The target is a bacterial acyl-CoA thioesterase.

Target sequence: MISKNRGCEYLTFSGKTNFNPLLNMNQQQNITTFRVRYSETDPMGTFYNSRALEWFECGRSEWLRANGLPYTEIEARGVFLPLVESHVRYLGRARYDDQLELTTKAFMDGKVCIRFEASIVHADHGVAVAEGYTIHVCTDHEGKPIRPPVWLTSVLQNQVES

Starting minibinder: NNDDIQFMVRAFSSQMDSMFKQFAAAPKPSEEQFEAQREQGEKAREQLLKILKKDPEGRKVIGEAEKIYEEFLERLKKLEAAQ

All structures and binding outcomes here are computational predictions, and none has been measured.

The first candidate makes two mutations in the binder's first helix, D4N and S18L. Under this pair, predicted binding is far worse than for the starting design. D4 forms a salt bridge with the target's R77 and rests against its W151, while S18 hydrogen-bonds to the backbone of target A66. Asparagine lacks the charge and leucine lacks the hydroxyl, so either loss could be responsible.

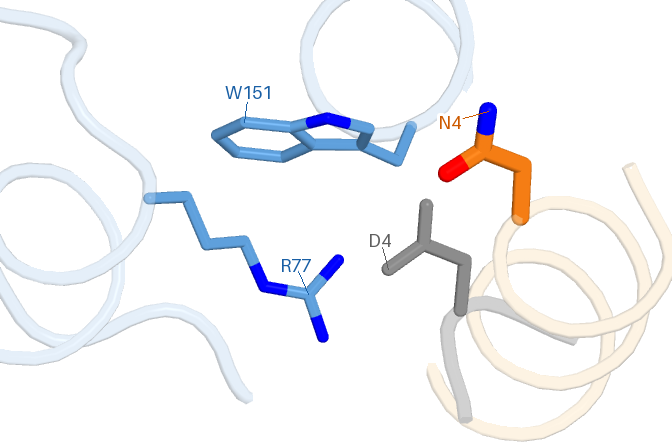
D4N beside target R77 and W151, with the old side chain in gray, the new one in orange and target residues in blue. These views use one predicted model apiece and draw its polar contacts as dashes; the text counts only contacts that most of the models share.

I'd call M8L with S14W a heavy loser for predicted binding. M8 nestles against target V150, W151 and S154, whereas S14 only grazes target A66, N67 and G68. Branched leucine may fit less well than flexible methionine, or tryptophan may crowd the target's surface. The modelled complex is too uncertain to say which.

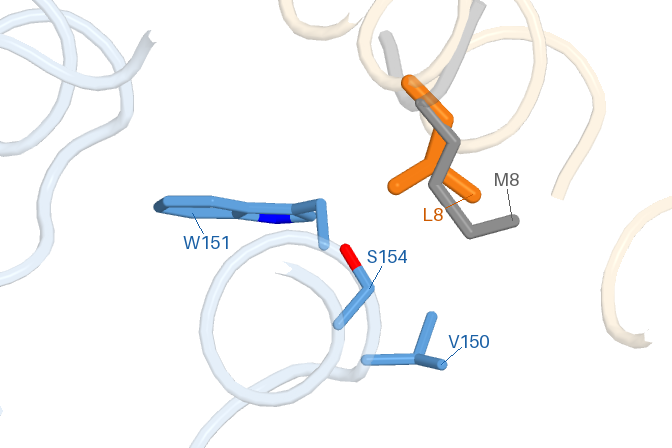
M8L with target V150, W151 and S154.

Now, when it comes to F7G, predicted binding gets far worse. The ring of F7 reaches from the first helix to target L69, E73, R77 and W151. Glycine leaves nothing to fill that space and also tends to loosen helices. Both effects plausibly explain why the binder no longer finds a convincing position on the target.

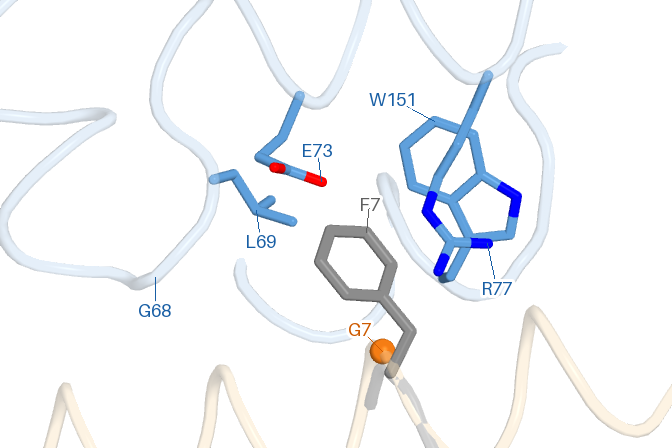
F7G laid onto the earlier design's pose, among target G68, L69, E73, R77 and W151.

Against the target, the form with Q22S and Q33L is predicted to perform worse than the best design so far, still the starting sequence. Q22 touches target M25 and hydrogen-bonds to target N30 and the I31 backbone; the shorter serine merely brushes target I2. In the binder's second helix, position 33 trades target L23 for L22, and elsewhere binder M8 loses contact with target S154. The missing hydrogen bonds are a likely cause, though Q33L may contribute.

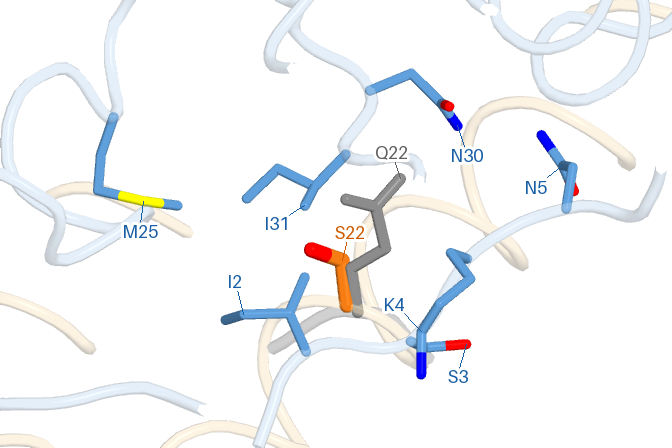
Q22S with target residues including I2, M25, N30 and I31.

Predicted binding for S14H with Q22W: likely far worse than for the best design so far. Tryptophan cannot reproduce the hydrogen bonding of Q22's amide, and histidine puts a ring where a small serine skims the target. Either could disturb the fit, but no reliable arrangement emerges to show the new contacts.

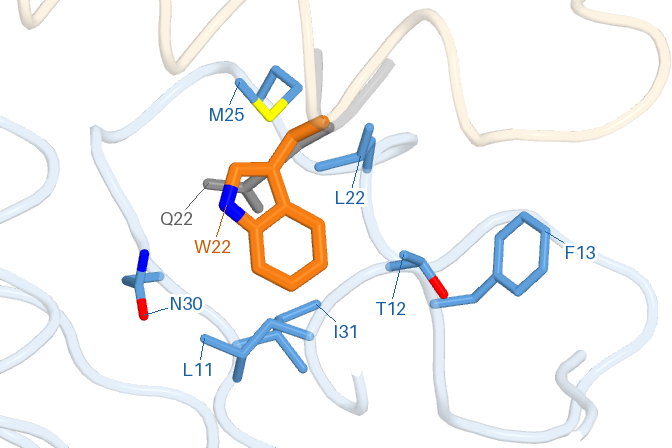
Q22W with target residues including M25, N30 and I31.

The computed outcome of Q15V with F23I is a greatly destabilized complex. Q15 lies against target Q27 and N67 and hydrogen-bonds to the latter, which valine's side chain cannot do. F23 has only glancing contact with target L22 and M25. That makes Q15V the more obvious suspect, although F23 might matter to the binder's own fold.

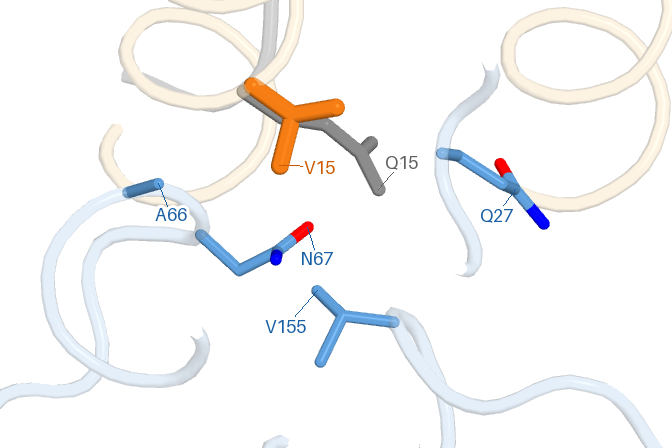
Q15V laid onto the earlier design's pose, near target Q27, A66, N67 and V155.

Under Q40R, predicted binding is essentially unaffected. Q40, in the binder's second helix, sits against target N26, while arginine makes only light contact with target N26, Q27 and Q28. A longer, charged side chain seems to gain little from these neutral residues, and the starting design stays in place.

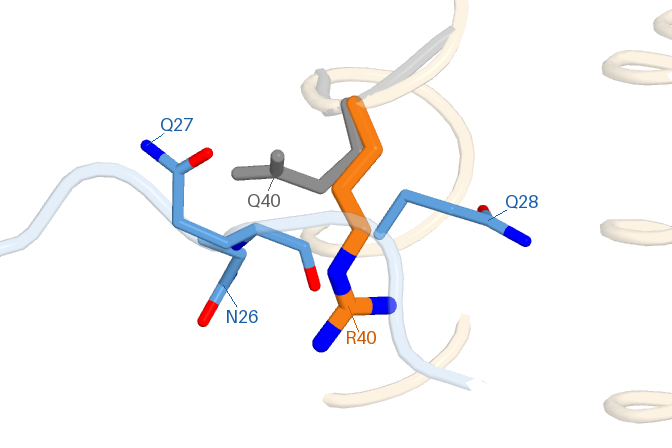
Q40R beside target N26, Q27 and Q28, with the old binder laid onto the new pose.

I'd call M8L with Q22I a loser for predicted binding, by a wide margin. Isoleucine has no side-chain group to keep Q22's hydrogen bonds to target N30 and I31, and leucine changes the shape offered to target V150 and W151. With two contact sites altered and no trustworthy placement of the binder, the blame can't be divided.

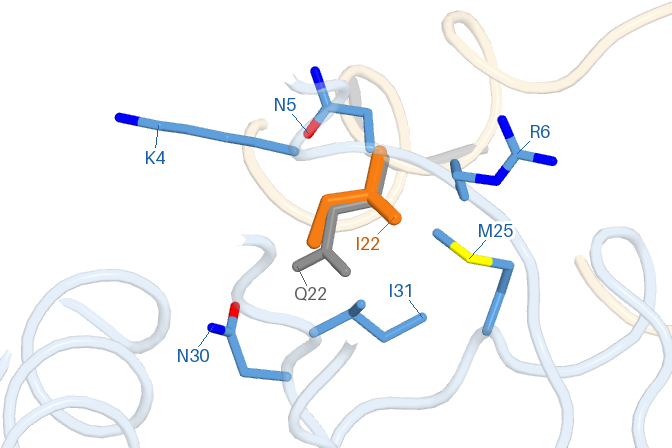
Q22I laid onto the earlier design's pose, with target residues including M25, N30 and I31.

When it comes to A26R with E42K, predicted binding gets better. In the loop between the binder's first two helices, A26 hardly reaches target L22, but arginine settles against target M25, perhaps using the long hydrocarbon part of its side chain. Binder Q40 also picks up contact with target Q27. Position 42 has no lasting target contact before or after, so contacts don't reveal its role. Both mutations are carried forward.

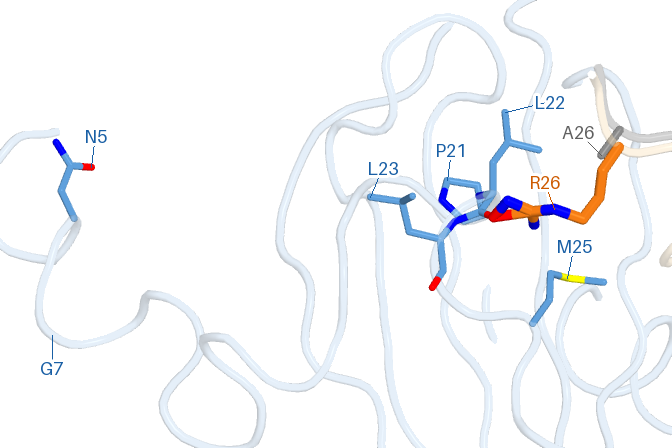
A26R with target residues including P21, L22, L23 and M25.

Against the target, the form adding M8R and Q40Y is expected to perform far worse than the best design so far. M8R brings a charge to the largely nonpolar patch at target V150 and W151, and Q40Y brings a bulky ring to target N26 and Q27. Burying that charge could be costly, but the new contacts can't be modelled with confidence.

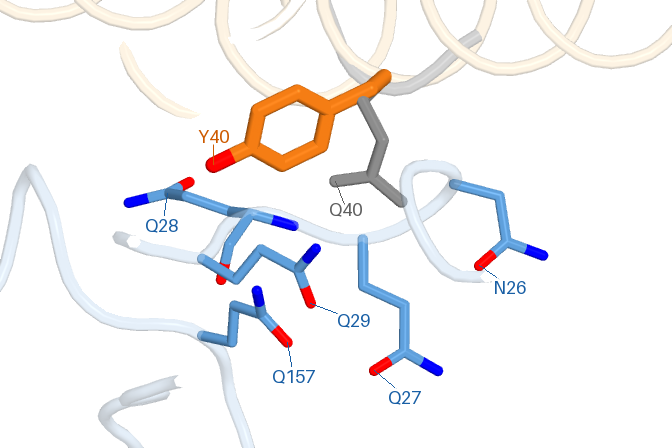
Q40Y laid onto the earlier design's pose, near target N26, Q27, Q28, Q29 and Q157.

Predicted binding for M8F with S14L: likely far below that of the best design so far. A rigid phenyl ring may not follow the surface of target V150, W151 and S154 as methionine does. Leucine also adds bulk near target N67 and G68, so this remains a guess, especially without a dependable model of the complex.

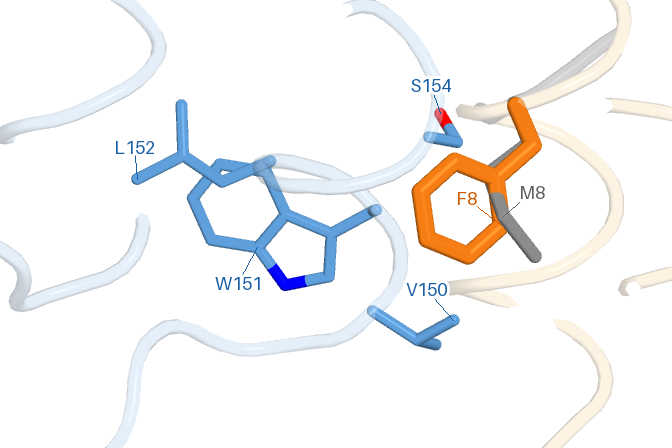
M8F laid onto the earlier design's pose, beside target V150, W151, L152 and S154.

The modelled outcome of M8Y with Q37F is a much less stable complex. Q37, in the second helix, only skims target M25, whereas M8 is well seated against the target. Where the new rings would sit is unclear. Every candidate that replaces M8 has fared badly, which suggests that methionine suits this spot, although each carries a second mutation.

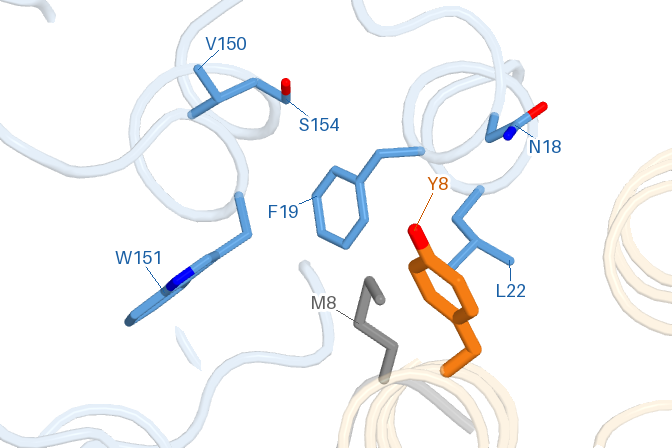
M8Y with target residues including V150, W151 and S154.

Under Q40L, predicted binding is better. Leucine lies against the same target residues as glutamine, N26 and Q27, so no new partner explains the gain. Even polar residues have carbon surfaces, and a compact nonpolar side chain may cover these at a lower cost in shedding water than glutamine or arginine. Q40L is kept alongside A26R and E42K.

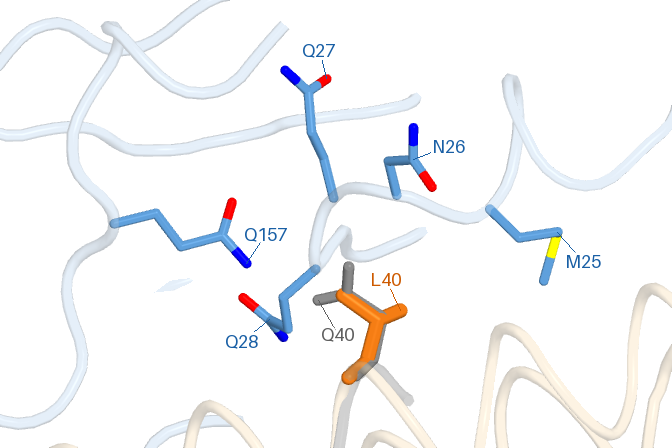
Q40L with target M25, N26, Q27, Q28 and Q157.

I'd call F7L with S14I a winner for predicted binding. Leucine keeps F7's contacts with target L69, E73, R77 and W151, so the site appears to need nonpolar bulk, which glycine lacks, without requiring a ring. S14 by now rests on target N67, and isoleucine rests on G68 instead, where the lack of a side chain may leave it room. Binder S18 regains its hydrogen bond to the target's A66 backbone, while binder Q15 loses a contact with target V155. Neither mutation can take sole credit, and both are kept.

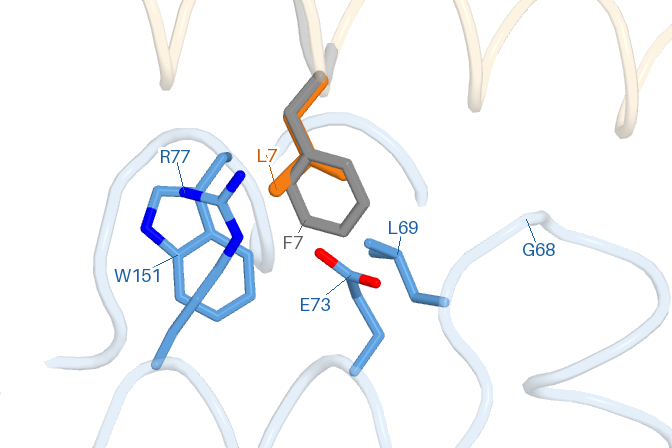
F7L among target G68, L69, E73, R77 and W151.

Now, when it comes to E32N, predicted binding stays about where it was. Neither glutamate nor asparagine makes a consistent target contact from this spot in the second helix, which probably explains why removing the charge matters so little. The mutation is not kept.

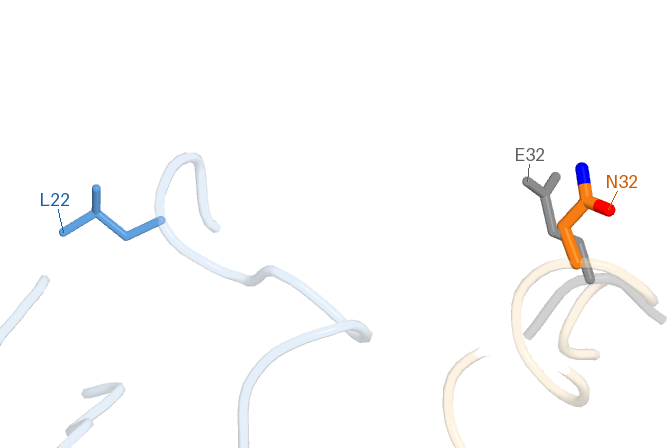
E32N with target L22.

The best design overall carries F7L, S14I, A26R, Q40L and E42K. Its interface is modelled with confidence, and it is predicted to bind far better than the starting design.

Final sequence: NNDDIQLMVRAFSIQMDSMFKQFAARPKPSEEQFEAQRELGKKAREQLLKILKKDPEGRKVIGEAEKIYEEFLERLKKLEAAQ

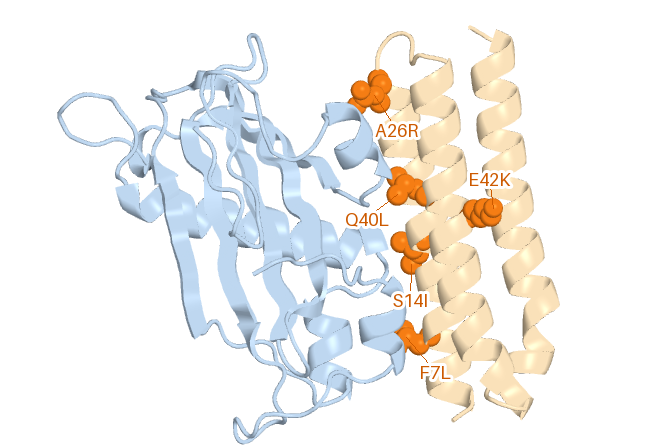
The whole final complex, with the target in pale blue, the binder in pale orange and the side chains that differ from the start as orange spheres.

The predictions favor a binder whose first helix lays nonpolar side chains around the target's W151. Binder position 7 takes leucine or phenylalanine, reaching target L69 as well, and position 8 appears best left as methionine, against target V150 and S154. Binder A11 and I14 cover target G68. Isoleucine at 14 is supported only together with L7, and candidates with tryptophan, histidine or leucine there all fare badly, each with another mutation.

Around this patch, the predictions favor keeping the polar contacts. Binder D4 and R10 form salt bridges with target R77 and E73, respectively. Binder Q15 hydrogen-bonds to target N67, while S18 and Q22 bond to the target's backbone at A66 and I31. From the second helix, Q47 bonds to the backbone of target T153, S154 and L156, and binder I51 adds nonpolar contact with target V150.

Leucine at binder position 40, against target N26 and Q27, is the one predicted gain traced to a single mutation, while R26 and K42 are favored as a pair. The predictions argue against stripping the side chain from position 7 and, less certainly because the mutations come in pairs, against replacing M8 or giving up the charge of D4 and the hydrogen bonds of Q15, S18 and Q22.